Q: The target is an Ig-like domain-containing protein from Boreoeutheria: GDSVTQTEGVVTLPEKASLTLKCTYQSSYSGFLLWYVQYQNKELEMLLKSSLGNQKVTSRGFEATHISSDSSFHLQKSSGQTSDSAVYYCALSDK

The starting antibody Fv, numbered sequentially along each chain, is: VH: QVQLQESGPGLVKPSQTLSLTCSFSGFSLPMSFVSLGWIRQPSGKGLEWLAHINPFNEKDYNPSLKSRLTISKDTSKNQVSLKITSVTAADTAVYFCAHLRGFTPSRRYWGQGTLVTVSS VL: DIQMTQSTSSLSASVGDRVTITCRASQSISGYLNWYQQKPGKAVKLLIYYASRLGSGVPSRFSGSGSGTDYTLTISSLQQEDFATYFCQQHYSDPLTFGQGTKLEIK

This is the structural model for those sequences.
């Protein structure tokens, strides 16, 4: 069936450190790729959402590019903050 | 093992508000990822989608019924609720709680349903 | 709204038969179609998602096909436990809509 594989989502980030979390998937069905974030003691928040196609999306200094040939949606932030320490989830969704 | 359980009043008088609750457990992801909705089926008739709430508390309603519907969730109790105002006999149906959208498309779950009868 | 039509409301068959159930959408839904099985007293079960993919834990005798507006569910060798009502559901756009169901009965 379909699957998503990601780098361990629990991140402790030093000031000015770069953040890269890998996400790959098995499935070519139409859908959406998402990164979610959960900060300490907070509700889950949507961070990035990409529709189909090769598209770069950005929000709050984060970026991810959906690359269909690699089946990937890697999360990046080039200059992070300690407040970016959180749990990160990559997911496939039908909406 | 995922479990969805509907709870409702059984019998409601016309013009009153119908309140339904869905309790859920057993999802392999954090419960805050869970998206749930409501579907109804009048006796011998087709299924009708009513409403859906996603992890971000975004709500979608069937446009034909939107003015009468309110969906909400309580993450601390693992519950999703639906209210239908001003009920009539046309609202008599089996009401299902279901996971019909969102994460893990290969796995969709329904409760067993609860019958609600609208009668004087 | 996207209307889903199952032209056959009831179908009689015997154990071992190959059974095909059809579903038509009022507009293209690009494969955003699920098939469900409903039995009295039991929770509704997902059989097929995205038109052709087998749901988790579903026997391989079930298969789905189709594109655009026309979709089919096939049971390759009917078993006793397969007598149930089958309905399609589109998830291309809101509102989510369902076919009216096809009841599969023992002959």
């Amino acid at each position: 069936g379909d699957s998503v594989t990601q780098t361990e989502g629990v991140v402790t980030l030093p000031e000015k450190a770069s953040l890269t979390l890998k996400c790959t998937y098995q499935s070519s069905y139409s859908g959406f790729l998402l990164w979610y974030v959960q900060y300490q003691n907070k509700e889950l928040e949507m961070l990035l959402k990409s529709s189909l196609g090769n598209q770069k999306v950005t929000s709050r200094g984060f970026e991810a590019t959906h690359i269909s040939s690699d089946s990937s949606f890697h999360l990046q932030k080039s200059s992070g903050q300690t407040s970016d320490s959180a749990v990160y989830y990559c997911a496939l969704s039908d909406k | 093992q995922v479990q969805l359980q509907e709870s409702g009043p059984g019998l409601v008088k016309p013009s009153q508000t119908l309140s339904l609750t869905c309790s859920f457990s057993g999802f392999s992801l954090p419960m805050s990822f869970v998206s749930l909705g409501w579907i109804r089926q009048p006796s011998g008739k087709g299924l009708e989608w009513l409403a859906h709430i996603n992890p971000f508390n975004e709500k979608d309603y069937n446009p034909s019924l939107k003015s009468r519907l309110t969906i909400s969730k309580d993450t601390s109790k693992n519950q999703v609720s639906l209210k239908i105002t001003s009920v009539t006999a046309a609202d008599t149906a089996v009401y299902f709680c279901a996971h019909l959208r969102g994460f893990t498309p290969s796995r969709r779950y329904w409760g067993q349903g609860t019958l609600v009868t609208v009668s004087s | 709204d996207i209307q889903m039509t199952q032209s056959t409301s009831s179908l009689s068959a015997s154990v071992g038969d190959r059974v095909t159930i059809t579903c038509r959408a009022s507009q293209s839904i690009s494969g955003y179609l699920n098939w469900y099985q409903q039995k009295p007293g039991k929770a509704v079960k997902l059989l097929i998602y995205y038109a052709s993919r087998l749901g988790s834990g579903v026997p391989s005798r079930f298969s789905g096909s189709g594109s655009g507006t026309d979709y089919t569910l096939t049971i390759s060798s009917l078993q006793q436990e397969d007598f149930a009502t089958y309905f399609c559901q589109q998830h291309y756009s809101d509102p989510l809509t369902f076919g009216q169901g096809t009841k599969l009965e023992i002959k």

A: All structures and binding outcomes here are computational estimates, and none has been measured.

Q: What is the predicted binding outcome of heavy D60E with heavy F103Y?

A: No meaningful shift, so the starting design remains the template, the best design so far. Heavy position 60, in CDR-H2, has no stable target contact with either acidic side chain. In CDR-H3, the ring at heavy 103 trades packing against target A91 for target V4, apparently an even exchange.

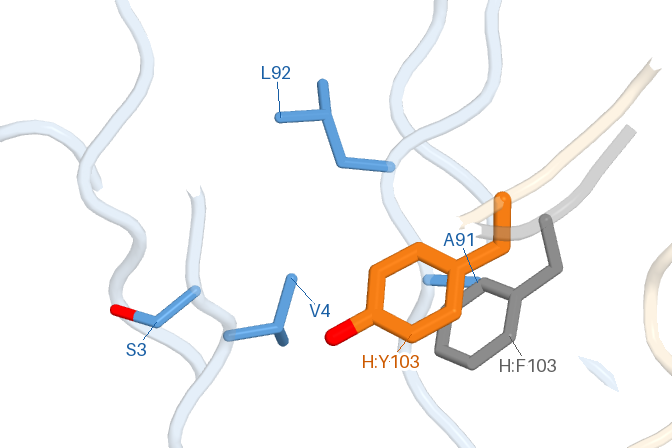
Heavy F103Y is shown near target S3, V4, A91 and L92, with the old side chain gray, the new one orange and target residues blue. Only one of the repeated predictions is pictured each time, with dashes for its possible hydrogen bonds; a bond that most other predictions lack is treated as absent in the text.

Q: Would light R53K hurt the binder's grip on the target?

A: No, predicted binding holds steady, and the template stays. The CDR-L2 arginine only grazes target S28 and Y29. Lysine rests against both and hydrogen-bonds to the target S28 backbone, but that closer fit with the same charge brings no evident advantage.

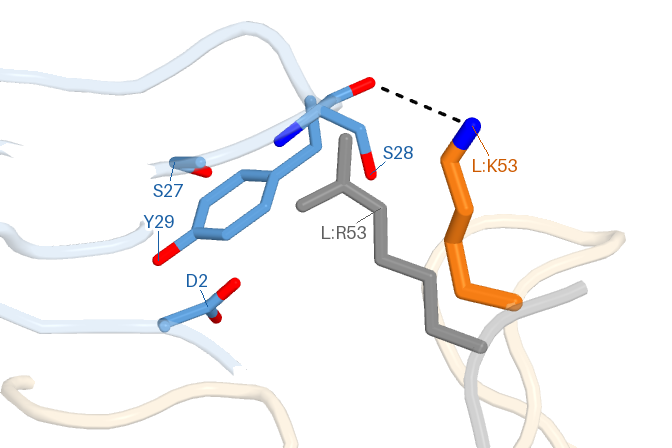
Light R53K is shown with target D2, S27, S28 and Y29.

Q: Is the heavy S32L mutant a worse binder than the template?

A: No, it is expected to bind about the same. This CDR-H1 serine has no lasting contact, and leucine just reaches target L44, probably burying too little hydrophobic surface to matter. The serine stays.

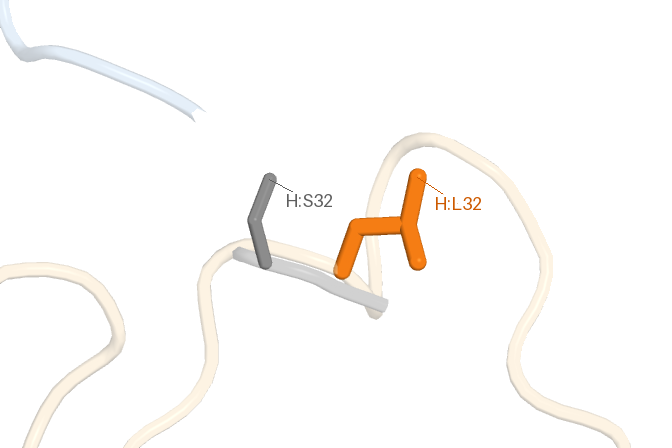
Heavy S32L is shown with the old binder laid onto the new pose and no target residue close enough to draw.

Q: Should heavy F56K be considered a gain-of-binding mutant?

A: No, it is predicted to lose binding and is dropped. The CDR-H2 phenylalanine lies against target Y36, L44, E45 and M46. The lysine mutant cannot be placed reliably, so its contacts are unknown, but a charge plausibly suits this largely hydrophobic patch poorly, even with a glutamate nearby.

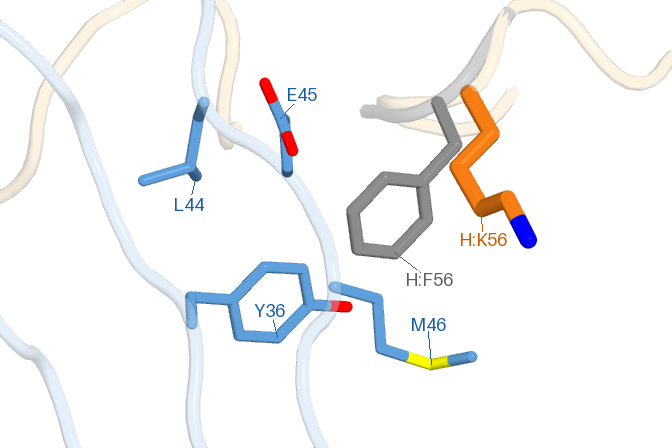
Heavy F56K is shown with target Y36, L44, E45 and M46.

Q: Does light R53V gain or lose affinity compared with the template?

A: Neither; modelled affinity is conserved, and the template stands. Arginine brushes target S28 and Y29, and valine only the former. Elsewhere, heavy F103 replaces heavy F33 against target Y36, and light H91 settles against target D94, with no net benefit.

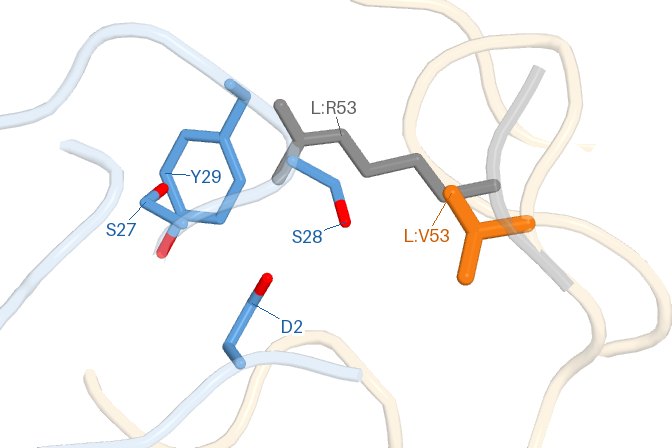
Light R53V is shown with target D2, S27, S28 and Y29.

Q: How would you tag light H91D: better, worse or tie?

A: Worse, by prediction, so the histidine stays. It sits in CDR-L3, in faint contact with target D94. The mutant has no trustworthy pose, but aspartate would put a negative charge near another, making repulsion a reasonable guess.

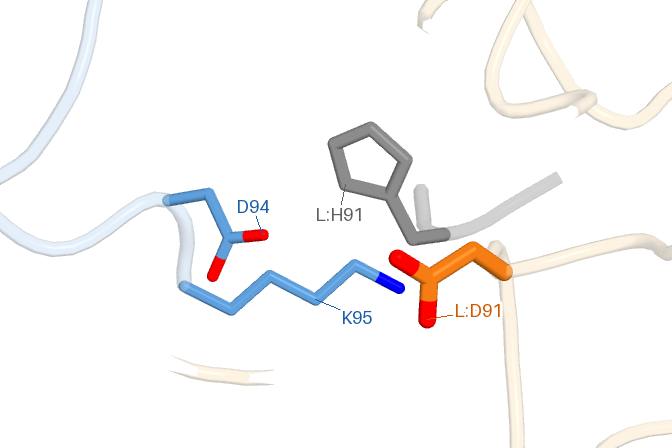
Light H91D is shown with target D94 and K95.

Q: What does heavy R101W do to binding?

A: A reduction is predicted, and the edit is left out. This CDR-H3 arginine is close to target K95, so removing its like charge might look helpful. The contacts do not explain the loss, as the mutant's placement is uncertain. Tryptophan may be too bulky for this polar loop.

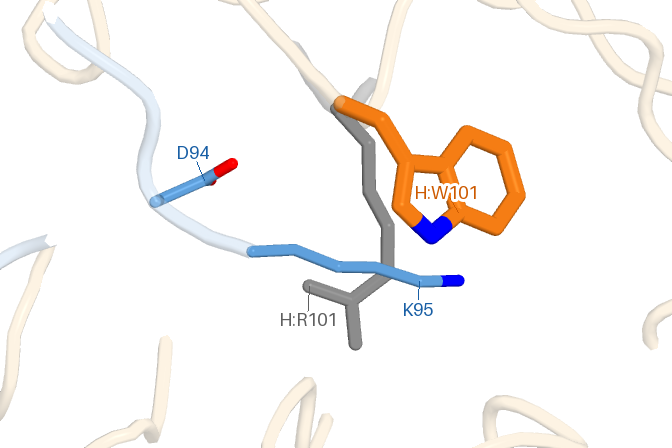
Heavy R101W is shown with target D94 and K95.

Q: Would heavy S32G loosen the binder's hold?

A: No, binding is expected to hold steady, and the template is unchanged. Glycine skims target L44 where serine has no stable contact, and heavy F103 picks up target Y36 and S93. With leucine and glycine both tolerated, the side chain at heavy 32 seems to contribute little.

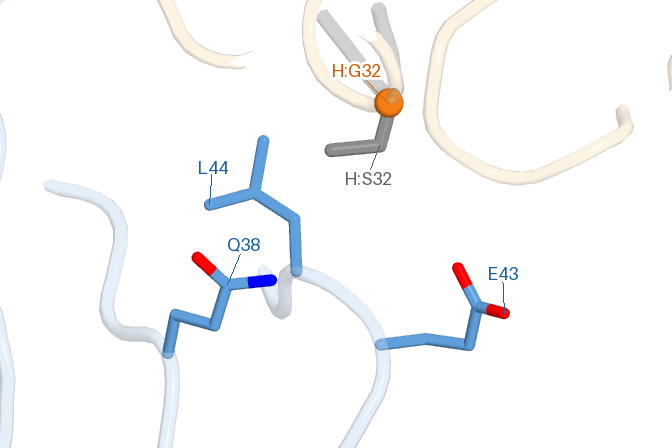
Heavy S32G is shown with target Q38, E43 and L44.

Q: Is the binder worse than the template after heavy F56V and light Y32M together?

A: No, it is predicted to bind better and becomes the template. Heavy V56 covers the same target Y36, L44, E45 and M46 as phenylalanine, suggesting that a compact hydrophobic group suffices. In CDR-L1, light M32 gives up the tyrosine's marginal contact with target S30, and heavy F33 also leaves target Y36. Neither edit appears alone, so the credit cannot be assigned.

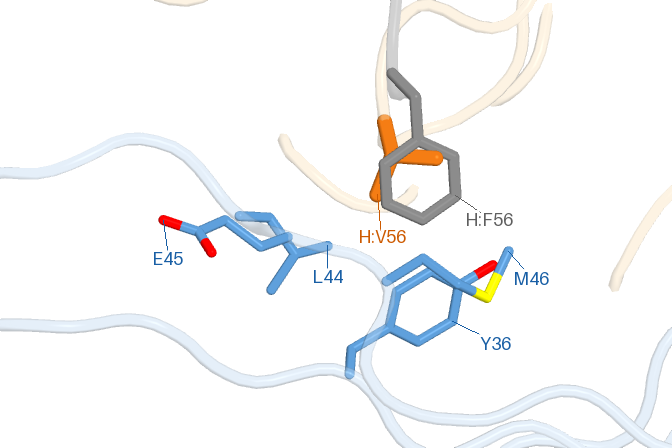
Heavy F56V is shown with target Y36, L44, E45 and M46.

Q: Does heavy M31R count as a gain-of-binding edit?

A: Yes, the predicted gain is large, and it joins the template. Methionine at this CDR-H1 position has no settled contact, and arginine only grazes target Y36 and Y89. The bigger change is next door: heavy P30 gains a backbone hydrogen bond to target Y36 and packs against target L44 and Y89, which heavy F33 releases. The benefit may therefore come from reseating the loop.

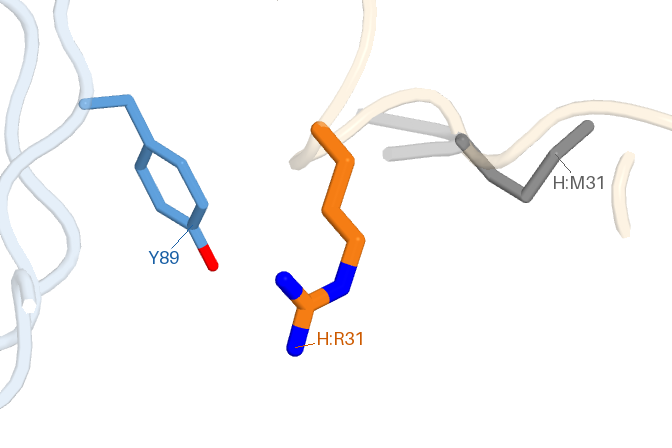
Heavy M31R is shown with target Y89, the old binder laid onto the new pose.

Q: Does heavy P105L gain or lose affinity against this template?

A: Neither; computed affinity is conserved, and proline stays. Leucine loses the CDR-H3 proline's packing on target Y29, and heavy T104 loses its hydrogen bond to target D2. New salt bridges, from heavy D60 to target K95 and heavy R101 to target D94, may compensate, although that arginine also nears the positive target K95.

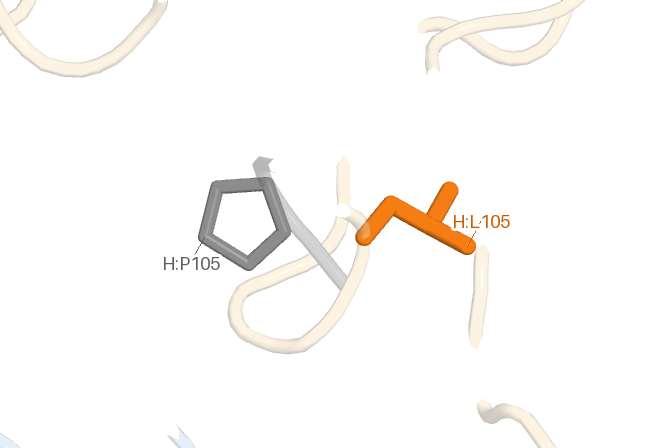
Heavy P105L is shown with the old binder laid onto the new pose and no target residue within drawing range.

Q: Is heavy F33W better, worse or a tie?

A: Better in the predictions, and it is carried forward. The CDR-H1 phenylalanine now lies on target L34, Y36, A91 and S93. Tryptophan keeps them all, reaches target M46 and hydrogen-bonds to target S93. Its larger ring probably covers these strands more fully, while its ring NH offers a donor that phenylalanine lacks.

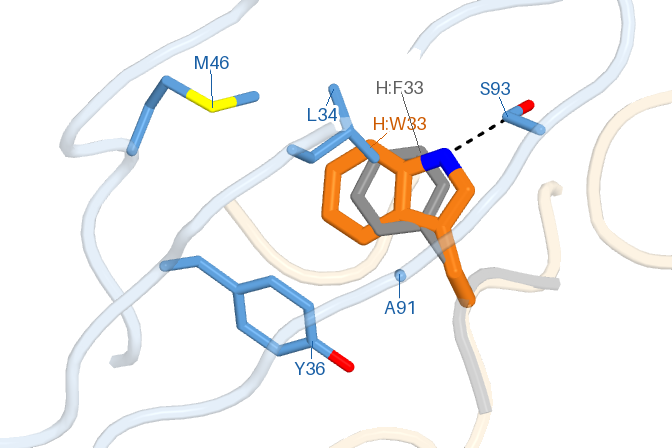
Heavy F33W is shown with target L34, Y36, M46, A91 and S93.

Q: What is the binding outcome of light R53N?

A: No meaningful shift is predicted, so arginine remains. In this template it hydrogen-bonds to the target S28 backbone, whereas the shorter asparagine makes no consistent contact. Heavy W33 also loses its bond to target S93. Light Y50 may offset both losses by bonding to the target S30 backbone and leaning on target D94.

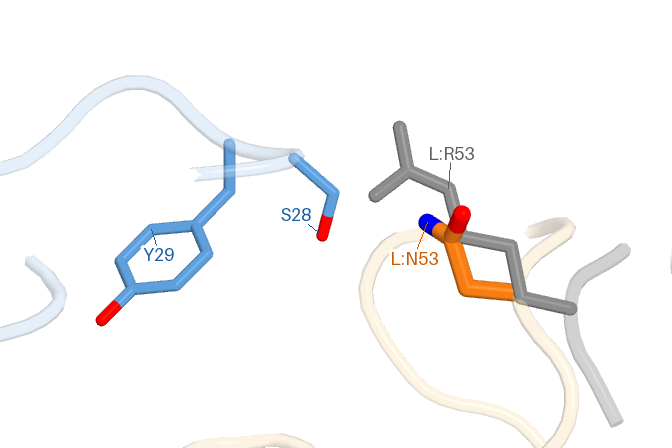
Light R53N is shown with target S28 and Y29.

Q: Would heavy R31T with heavy V56P hurt the binder's grip?

A: Yes, predicted binding weakens greatly, and neither edit is kept. Heavy T31 loses arginine's faint contacts with target Y36 and Y89, while heavy P56 keeps target L44, E45 and M46 but lets go of target Y36.

The binder shifts, and heavy P30 loses its backbone bond to target Y36. Heavy W33 slides from target L34 and M46 to target L44 and Y89. A new backbone bond between heavy G102 and target D94 evidently cannot compensate. This mutant alone does not show which edit is responsible.

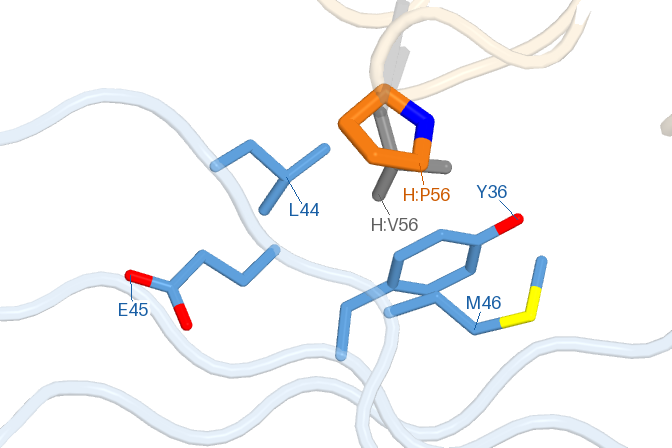
Heavy V56P is shown with target Y36, L44, E45 and M46.

Q: Does the heavy F103M mutant bind worse than the template?

A: No, modelled binding is about the same, and phenylalanine stays. Its ring rests on target D2, S3 and L92, while methionine only skims target Y29, L92 and S93. Heavy W33 loses hold of target S93, and heavy T104 of target D2. In possible compensation, heavy R101 packs against target K95, light Y50 meets target D94, and heavy G102 bonds to that aspartate backbone to backbone.

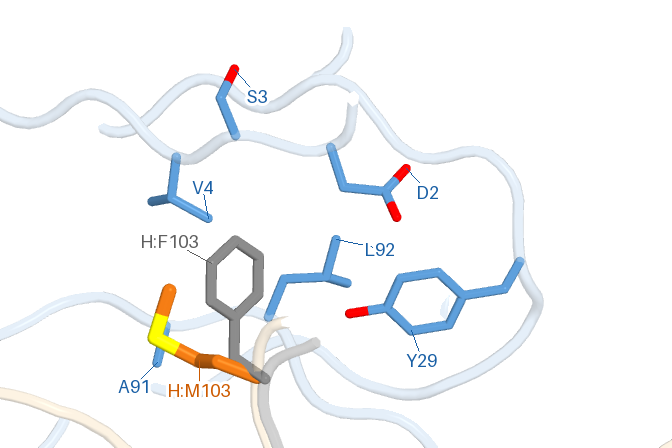
Heavy F103M is shown with target D2, S3, V4, Y29, A91 and L92.

Q: Should heavy R31T alone be considered a gain-of-binding edit?

A: No, it is predicted to be neutral, and the template keeps arginine. Threonine brushes target Y36 and Y89 just as arginine does, so the earlier gain over methionine probably does not depend on positive charge. This also points to heavy V56P, alone or in combination with threonine, as the source of the paired mutant's loss.

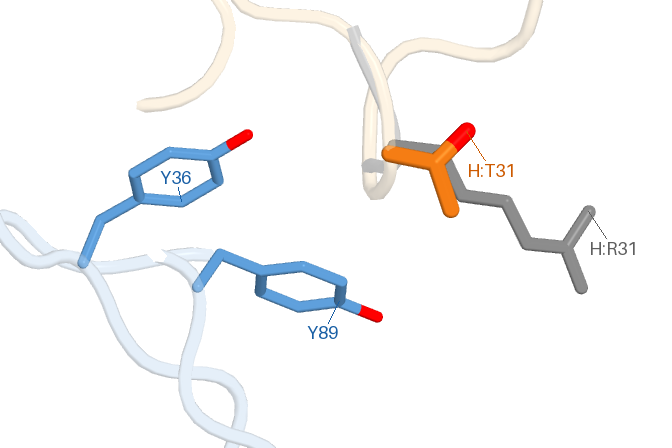
Heavy R31T is shown with target Y36 and Y89.

Q: Does heavy W33I gain or lose affinity relative to the template?

A: It loses a great deal of predicted affinity and is set aside. Isoleucine keeps target Y36 but exchanges target L34, M46, A91 and S93 for target L44 and Y89, and its side chain cannot hydrogen-bond. The binder moves, breaking the heavy P30 bond to target Y36, the heavy K73 salt bridge to target E43 and the heavy F103 contact with target D2.

Heavy P55 gains target Y36, and heavy R101 and light D94 engage target K95, without rescuing it. A broad aromatic ring at heavy 33 seems to anchor the pose.

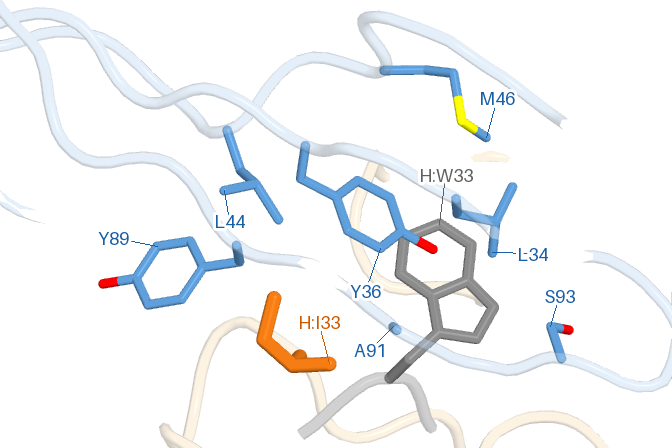
Heavy W33I is shown with target L34, Y36, L44, M46, Y89, A91 and S93.

Q: Which design is best overall?

A: The template carrying heavy M31R, heavy F33W, heavy F56V and light Y32M. It is predicted to bind far better than the start, with a confidently modelled interface: VH: QVQLQESGPGLVKPSQTLSLTCSFSGFSLPRSWVSLGWIRQPSGKGLEWLAHINPVNEKDYNPSLKSRLTISKDTSKNQVSLKITSVTAADTAVYFCAHLRGFTPSRRYWGQGTLVTVSS VL: DIQMTQSTSSLSASVGDRVTITCRASQSISGMLNWYQQKPGKAVKLLIYYASRLGSGVPSRFSGSGSGTDYTLTISSLQQEDFATYFCQQHYSDPLTFGQGTKLEIK

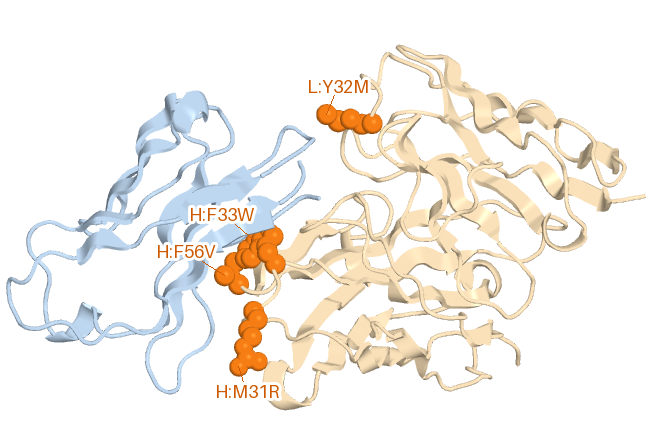
The whole final complex is shown with the target pale blue, the binder pale orange and side chains that differ from the start as orange spheres.

Q: What does this target want from a binder?

A: The predictions favor hydrophobic cover of the strands around target Y36. That means tryptophan at heavy 33, spanning target L34, M46 and A91 and bonding to target S93, and a nonpolar residue such as valine at heavy 56. Heavy P30 adds a backbone bond to target Y36, with either arginine or threonine serving at heavy 31.

Around that patch, the favored design meets the target's loops with polar partners. Heavy K73 and R108 form salt bridges with target E43 and D94, respectively. Heavy G102 hydrogen-bonds to target D94, heavy T104 to target D2, and heavy R101 and light Y92 to target K95. Heavy 32, 103 and 105 and light 53 tolerate the replacements tried, without gain.

The predictions disfavor isoleucine at heavy 33, lysine and probably proline at heavy 56, tryptophan at heavy 101, and aspartate at light 91 beside target D94.